Designing a nanobody against a bacterial histidine phosphatase family protein

The target is a bacterial protein of the histidine phosphatase family, or possibly one domain of it, and the binder is a nanobody of 122 residues.

Target sequence: MARVYLVRHGEPALTGVMLGQADVPLSAAGRAQSAALQLPDAPVYSSPLRRALETARIGGASSQPAIEAGFTEITYGEWDGLPWATIEARWPAIARAKLADWFGVTPPGGERWDCFRERVLAALERVSKPAVIVAHQAVNAVIAGGDSLSFIQSYCEVIEIEL

Starting nanobody: QVQLQESGGGLVQPGGSLRLSCSASGSNFIVLIMGWYRQALGKQRELVANINRDGSAKYIDSVKGRFTISRDNAKNMVYLQMNSLKPEDTAVYFCNAAPPFLSIRDEDGAYWGQGTQVTVSS

Folding the sequences together gives this model.
């Protein structure tokens, strides 16, 4: 069966922002969440970003996660690491447009959603199944399928998907 | 900029009911993840419930089965129906909205209302 277990990284050290590819480590709470994980017995693949890799390493008792670059979170470009209020103040027209058409509007220097989706699905094809995938909200939304805006995953939540 | 206004708080006896309302203006409501948080005197603000654009909702354990969050996307409204109220539910209740994919803790939000007081006492 083509079963995957989607894991969102633990709480990052910086919250209240559009993280994207800002390479922020886990908070103390995020480390505690990761330590409480009971990962399924399957090969573990991780995003290369610190918060995901730390989650995989802390949460996996003896496993060595394989790094899959295609599971890197979407970059919002110049918005990476910024609070929404800052984004609205600096790019009011683009921020308004994105709220009206979230996936159709790409922030300055950001990754187009369709290109992001394509690379995530390509990475999913490369990994052996069954698999544990330790990654990010947007990555896991793509893999889960359906309406990506309706996808919600808590830090360190494990969601089982049949592909 | 999204602006949120709560209403419907008040004083109620244990076992009673209240319905909180939150109106949202200034942005495309349907994209936002909406929620209710509460802050009791001397305590940190905590999540009560949130609701996605498709109506799927999550609740903290202490309110499951008693509280119902709902949204009316046509009217830009979010509601919290609170039944079987207990003194422990006494708090200021805040409406919250966030754009999707914002990196937030349960206590963080992008847009906050001013809050509405709910007091449950005999």
């Amino acid at each position: 069966m083509a079963r995957v277990y989607l894991v969102r990284h633990g709480e990052p050290a910086l919250t209240g922002v559009m993280l994207g590819q800002a390479d922020v480590p886990l908070s103390a709470a995020g480390r505690a969440q990761s330590a409480a994980l009971q990962l399924p017995d399957a090969p573990v693949y991780s995003s290369p970003l610190r918060r995901a890799l730390e989650t995989a390493r802390i949460g996996g008792a003896s496993s060595q996660p394989a790094i899959e670059a295609g599971f890197t979170e979407i970059t919002y470009g110049e918005w990476d690491g910024l609070p929404w209020a800052t984004i609205e103040a600096r790019w009011p027209a683009i921020a308004r447009a994105k709220l009206a058409d979230w996936f159709g509007v790409t922030p300055p220097g950001g990754e187009r959603w369709d290109c992001f989706r394509e690379r995530v699905l390509a990475a999913l094809e490369r990994v052996s199944k069954p698999a544990v995938i330790v990654a990010h909200q947007a990555v896991n939304a793509v893999i889960a399928g359906g309406d990506s805006l309706s996808f919600i995953q808590s830090y360190c939540e494990v969601i089982e998907i049949e592909l | 900029q999204v602006q949120l206004q709560e209403s419907g708080g008040g004083l109620v006896q244990p076992g009673g009911s209240l319905r909180l309302s939150c109106s949202a203006s200034g942005s495309n409501f349907i994209v936002l993840i909406m929620g209710w948080y509460r802050q009791a005197l001397g305590k940190q603000r905590e999540l009560v419930a949130n609701i996605n654009r498709d109506g799927s909702a999550k609740y903290i354990d202490s309110v499951k089965g008693r509280f119902t969050i709902s949204r009316d996307n046509a009217k830009n409204m979010v509601y919290l129906q609170m039944n079987s109220l207990k003194p422990e539910d006494t708090a200021v209740y805040f409406c919250n909205a966030a754009p999707p994919f914002l990196s937030i803790r349960d206590e963080d939000g992008a847009y906050w209302g001013q809050g509405t007081q709910v007091t449950v006492s005999s």

The site is mostly loop, including target residues 14 to 19, W102, 147 to 152 and Y155. Helices add W84, E88, R96 and L99, and a strand adds E157. Numbering runs sequentially along each chain, without an antibody scheme. All structures and outcomes here are computed from interface scores, and none is measured by experiment. Each design is made from the current lead, initially the starting nanobody, and compared with it.

The first design combines F101Y and D108R in CDR3. Binder F101 rests against target W102, F103, Q137 and A138, while D108 only grazes target G16. The pair is predicted to be neutral. Tyrosine keeps the ring's contacts and hydrogen bonds to the target S148 backbone, and arginine stays peripheral. Binder I104 loses its backbone hydrogen bond to target Y155, so gain and loss may cancel.

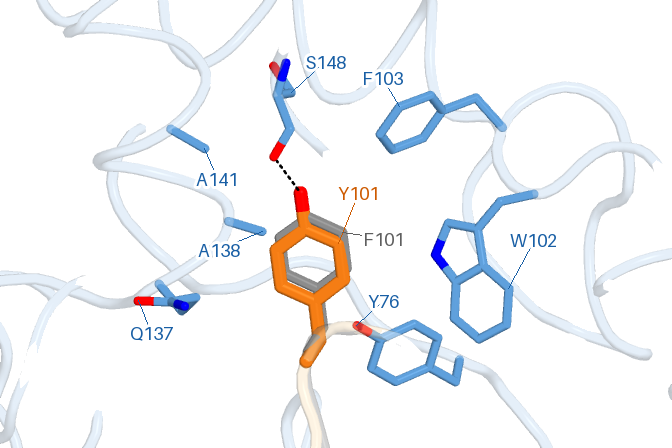
F101Y near target W102, F103, Q137 and S148, with the old side chain gray, the new one orange and target residues blue. The close-ups each come from a single predicted structure, whose polar contacts are dashed; only those that persist from model to model count as bonds in the text.

L102K changes a CDR3 leucine that lies against target G16, V17 and M18. This design is inferior by the score. Lysine hydrogen bonds to the G16 backbone but gives up the packing. Despite some new contacts nearby, binder S103 loses its backbone pairing with G16 and V17, and I104 its bond to Y155. A nonpolar side chain probably helps seat this stretch of CDR3.

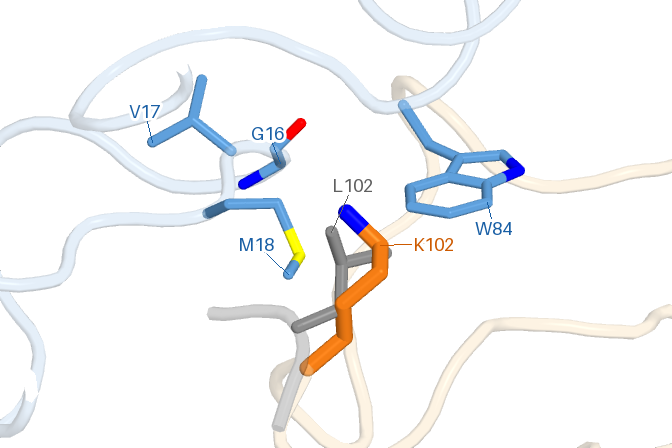
L102K beside target G16, V17 and M18.

Binder R105, also in CDR3, touches target E11 and T15 and forms a salt bridge with E11. Changing it in R105H is predicted to be neutral. Histidine keeps only the T15 contact, which suggests that the salt bridge adds little.

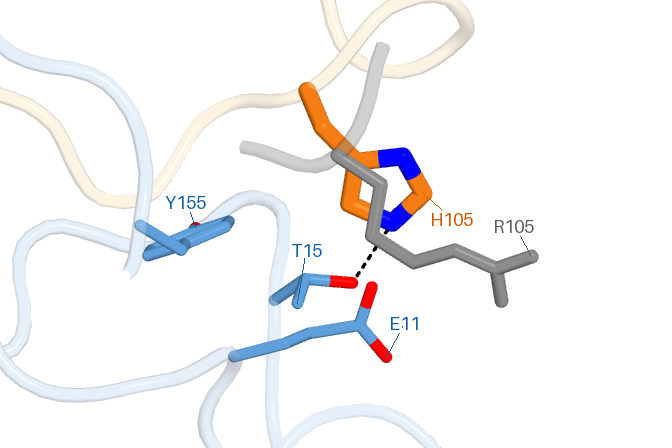
R105H with target E11, T15 and Y155.

In CDR2, R53K replaces an arginine that forms a salt bridge with target D147 and leans on L149. The score is essentially unchanged. Lysine, similarly long and positive, preserves both interactions, and binder D54 gains a hydrogen bond to target S150.

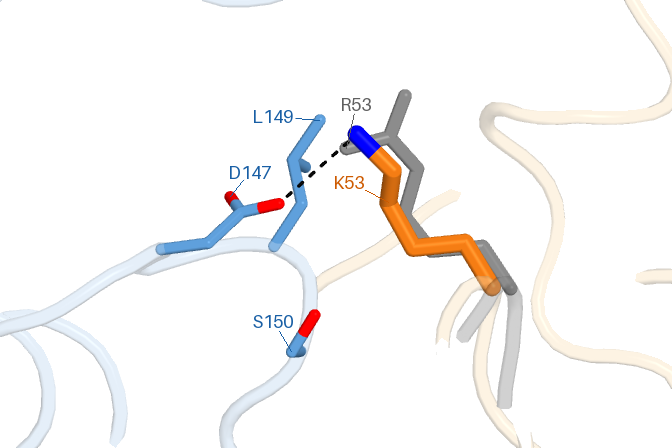
R53K with target D147, L149 and S150.

Next come N28R in CDR1 and I104T in CDR3. Binder N28 hydrogen bonds to the target L99 backbone, and I104 bonds through its own backbone to target Y155. Together the changes are predicted to be neutral. Arginine trades the hydrogen bond for contact with target A100. Threonine retains the Y155 bond, which needs no particular side chain.

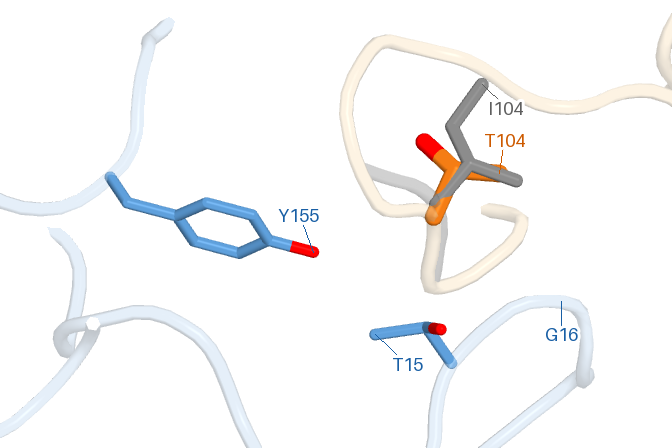
I104T near target T15, G16 and Y155.

N28G and F101G remove two binder side chains: the asparagine bonded to target L99 and the ring set against target W102, F103, Q137 and A138. The combination is predicted to be beneficial and becomes the current lead. Both glycines make only marginal contact, but binder S103 gains a hydrogen bond to the target L14 backbone. Glycine may let CDR3 settle more closely along that loop, although neither change can be credited alone.

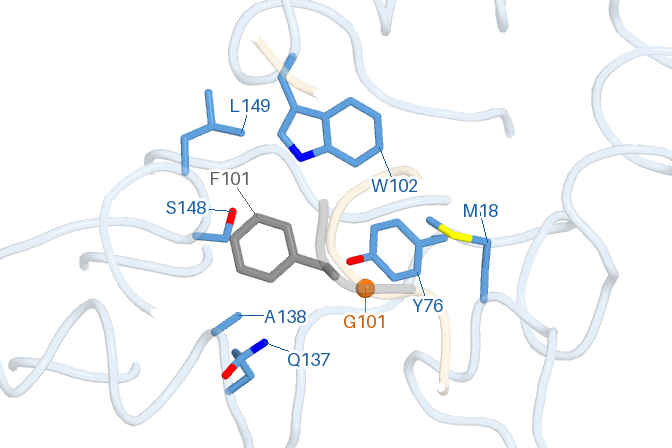
F101G amid target M18, Y76, W102 and Q137.

R53Y returns to the binder arginine that engages target D147 and L149. The change is predicted to be deleterious. Tyrosine loses the salt bridge and scarcely reaches L149. Since lysine was tolerated, either the lost charge or the poor fit of a rigid ring could be responsible.

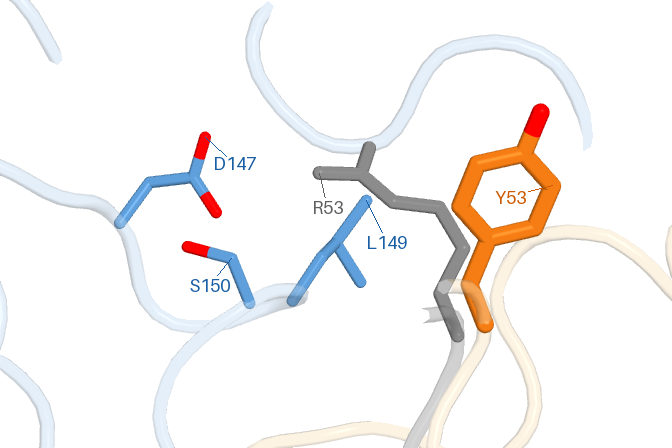
R53Y beside target D147, L149 and S150.

V31L enlarges a CDR1 valine nestled among target L99, W102 and L149. The design is markedly inferior by the score. Leucine contacts L99, A100 and D101, leaving W102 and L149 behind. The hydrophobic niche seems to fit valine closely, with little room for an extra carbon.

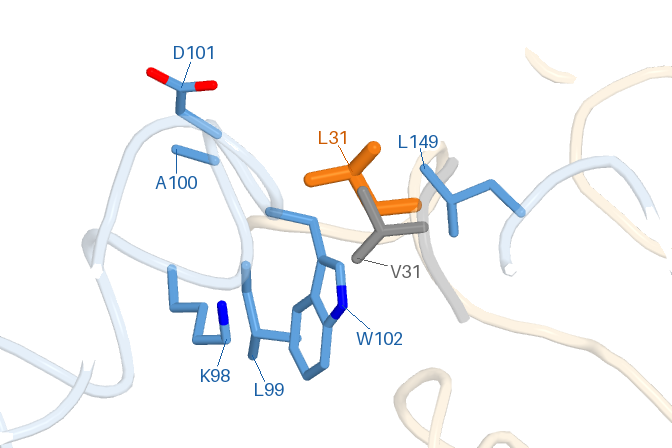
V31L among target L99, A100, D101, W102 and L149.

Another design pairs S27G with L102P. Binder S27, in CDR1, just brushes target R96, whereas L102 covers target G16, V17 and M18. The predicted effect is deleterious. Glycine makes no lasting contact, and proline instead meets target Q137 and bonds through its backbone to R8. Binder N52 gains contact with target S150, but V31 loses L149, and S103 loses hydrogen bonds to L14 and G16. Proline probably reshapes CDR3, though its effect is not isolated.

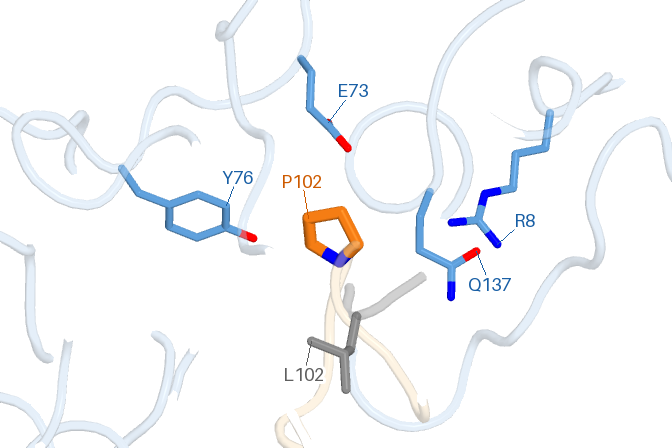
L102P with target R8, E73, Y76 and Q137, the old binder overlaid on the new pose.

G101I and A110F both add bulk to CDR3. Binder G101 lightly touches target V17, M18, L19 and Y76, and A110 sits against target W84. This pair is predicted to be strongly deleterious. Isoleucine reaches Q137 and phenylalanine still meets W84, but the nanobody shifts, pulling V31 off target W102 and L149 and binder L102 off G16. Crowding by either new side chain could explain the movement.

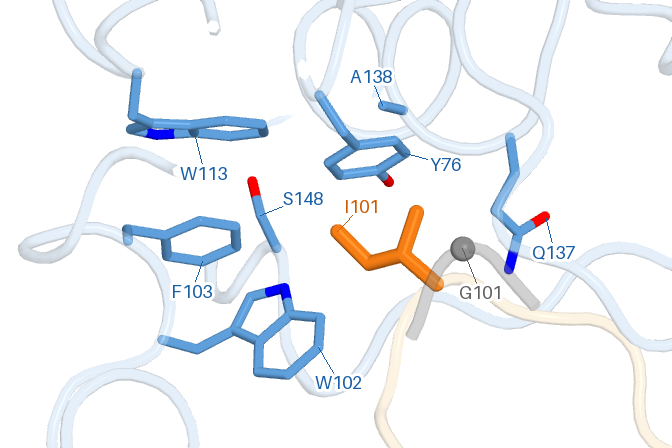
G101I near target Y76, W102, F103 and Q137.

R53Y is then combined with S103N. Binder R53 engages target D147 and L149, while S103 hydrogen bonds to the backbone of target L14, G16 and V17 and touches T15 and L19. By the score, the result is inferior. Tyrosine again makes little contact, asparagine keeps only the backbone pairing with V17, and binder D54 loses target S150. Serine's small hydroxyl seems better suited to this loop, but R53Y was deleterious alone, so the cost of S103N is uncertain.

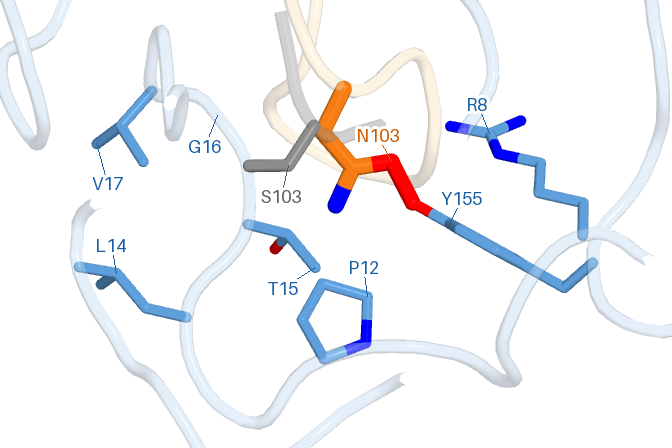
S103N against target L14, T15, G16 and V17.

G101P puts proline in place of the binder glycine that skims target V17, M18, L19 and Y76. It is predicted to be deleterious. Proline packs against M18, Y76 and W102, and binder I33 and N52 gain contacts too. However, S103 loses its L14 bond and its backbone pairing with G16, and binder K58 leaves target I152. A stiffer CDR3 apparently costs more than the added packing returns.

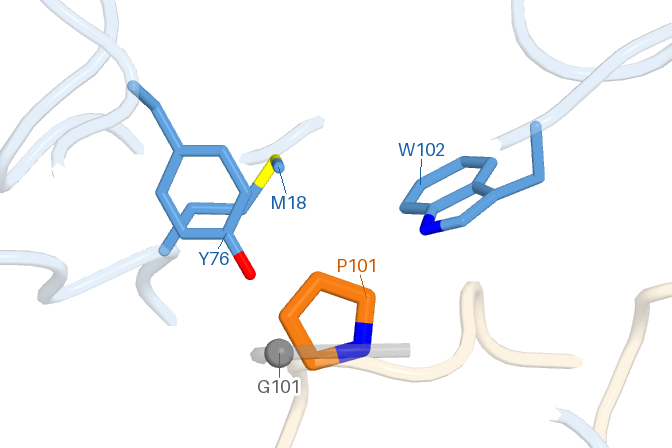
G101P with target M18, Y76 and W102.

N52T changes a CDR2 asparagine that, in the current lead, sits only loosely against target L149, S150, F151 and I152. This design is superior by the score and becomes the current lead. Threonine hydrogen bonds to the L149 backbone and fits against L149, S150 and I152. Its hydroxyl and methyl groups likely suit a surface that mixes exposed backbone with nonpolar side chains.

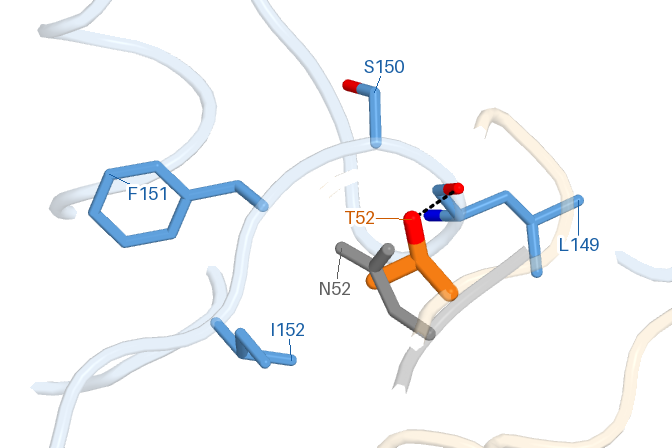
N52T along target L149, S150, F151 and I152.

In CDR1, L32E replaces a leucine with only a glancing contact to target L99. The change is predicted to be severely deleterious. No reliable pose emerges, so the contacts cannot explain it. A negative charge may be poorly tolerated near this hydrophobic patch, or may disturb the nanobody's own loops.

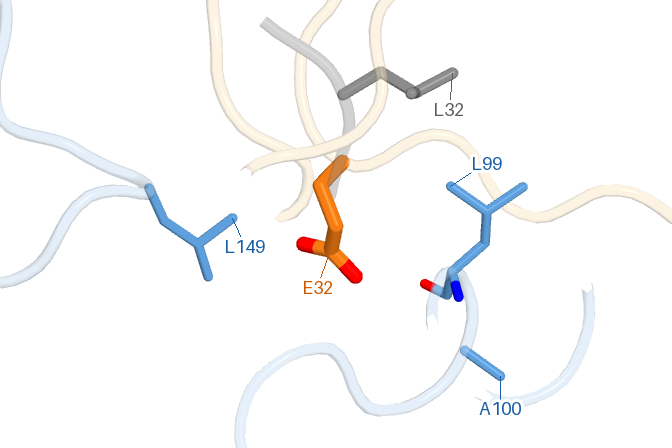
L32E near target L99, A100 and L149.

L102F places a ring where the binder leucine meets target G16, V17 and M18. The prediction is neutral. Phenylalanine touches the same residues, consistent with a position that needs nonpolar packing but allows some extra size.

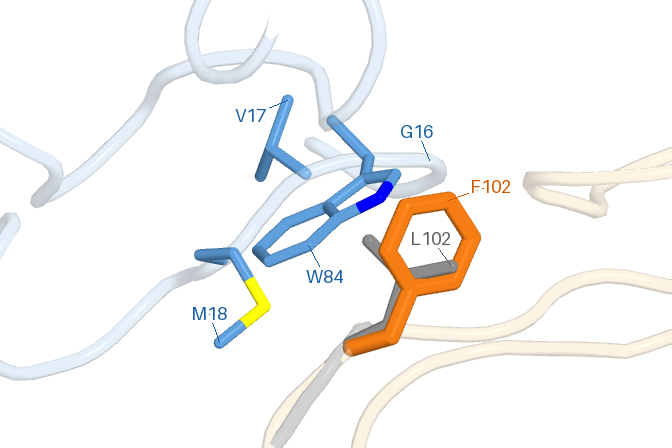
L102F beside target G16, V17 and M18.

Binder S56, in CDR2, lies at the fringe of target S150 and I152. S56I leaves the score about where it was. Isoleucine is just as peripheral, so its added hydrophobic surface probably goes unused.

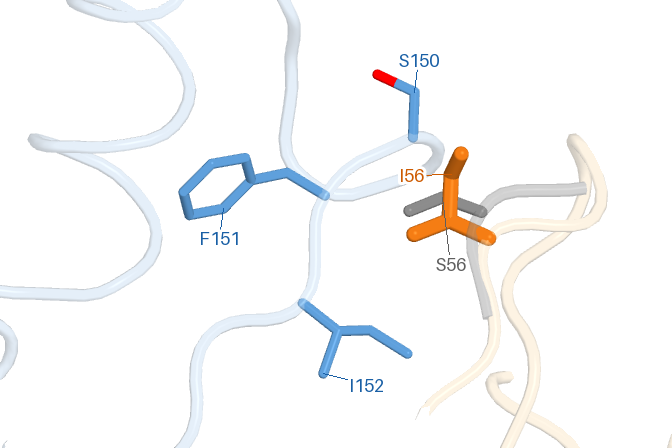
S56I near target S150, F151 and I152.

L32Y comes together with R53S. Binder L32 grazes target L99, and R53 now touches target L149 and pairs with it backbone to backbone. The combination is predicted to be neutral. Tyrosine lies against L99 and hydrogen bonds to target W84, while binder Y111 loses its own W84 bond and binder Q1 gains a backbone bond to target E88. Serine keeps the L149 backbone pairing, suggesting that a positive charge is dispensable here in this lead.

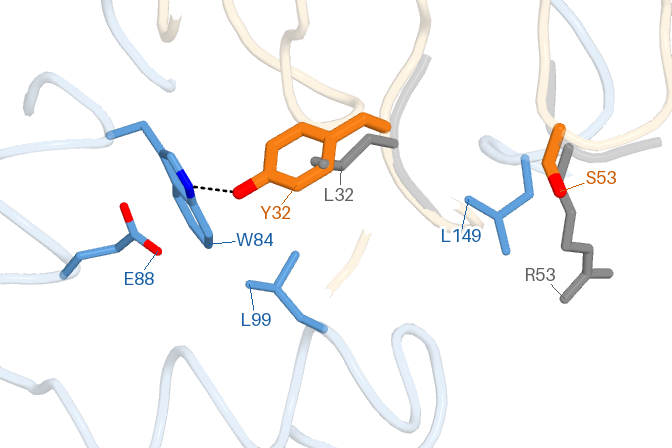
L32Y and R53S with target W84, E88, L99 and L149.

The best design overall carries N28G, F101G and N52T. It is far superior to the start by the score, and its interface is predicted with confidence.

Final nanobody: QVQLQESGGGLVQPGGSLRLSCSASGSGFIVLIMGWYRQALGKQRELVANITRDGSAKYIDSVKGRFTISRDNAKNMVYLQMNSLKPEDTAVYFCNAAPPGLSIRDEDGAYWGQGTQVTVSS

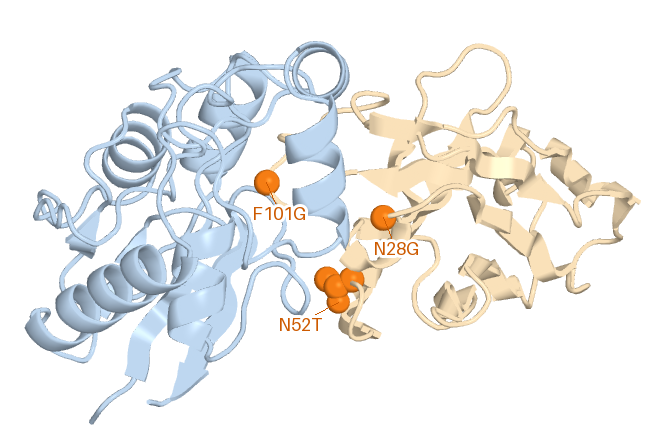
The final complex, with the target pale blue, the binder pale orange and side chains that differ from the start as orange spheres.

The predictions favor a binder whose CDR3 follows the backbone of target residues 14 to 17, with serine at binder position 103 and leucine or phenylalanine at 102. Glycine at 101 is favored, although it was introduced only together with glycine at 28. The hydrophobic patch of target L99, W102 and L149 prefers a compact valine at binder 31, while the loop from L149 to I152 prefers threonine at 52. Binder P99 and P100 against target W102, Y111 against W84 and E88, and K58 paired with E157 also carry the modelled interface, but were never varied.

Binder positions 56, 104, 105 and 108 tolerate the changes tried. The predictions argue against leucine at 31, glutamate at 32, tyrosine at 53, proline at 101 and lysine at 102, and less directly against proline at 102 or added bulk at 101 and 110 together. Above all, they favor preserving the hydrogen bonds to the target's loop backbone and the close fit of V31 over adding contacts that displace them.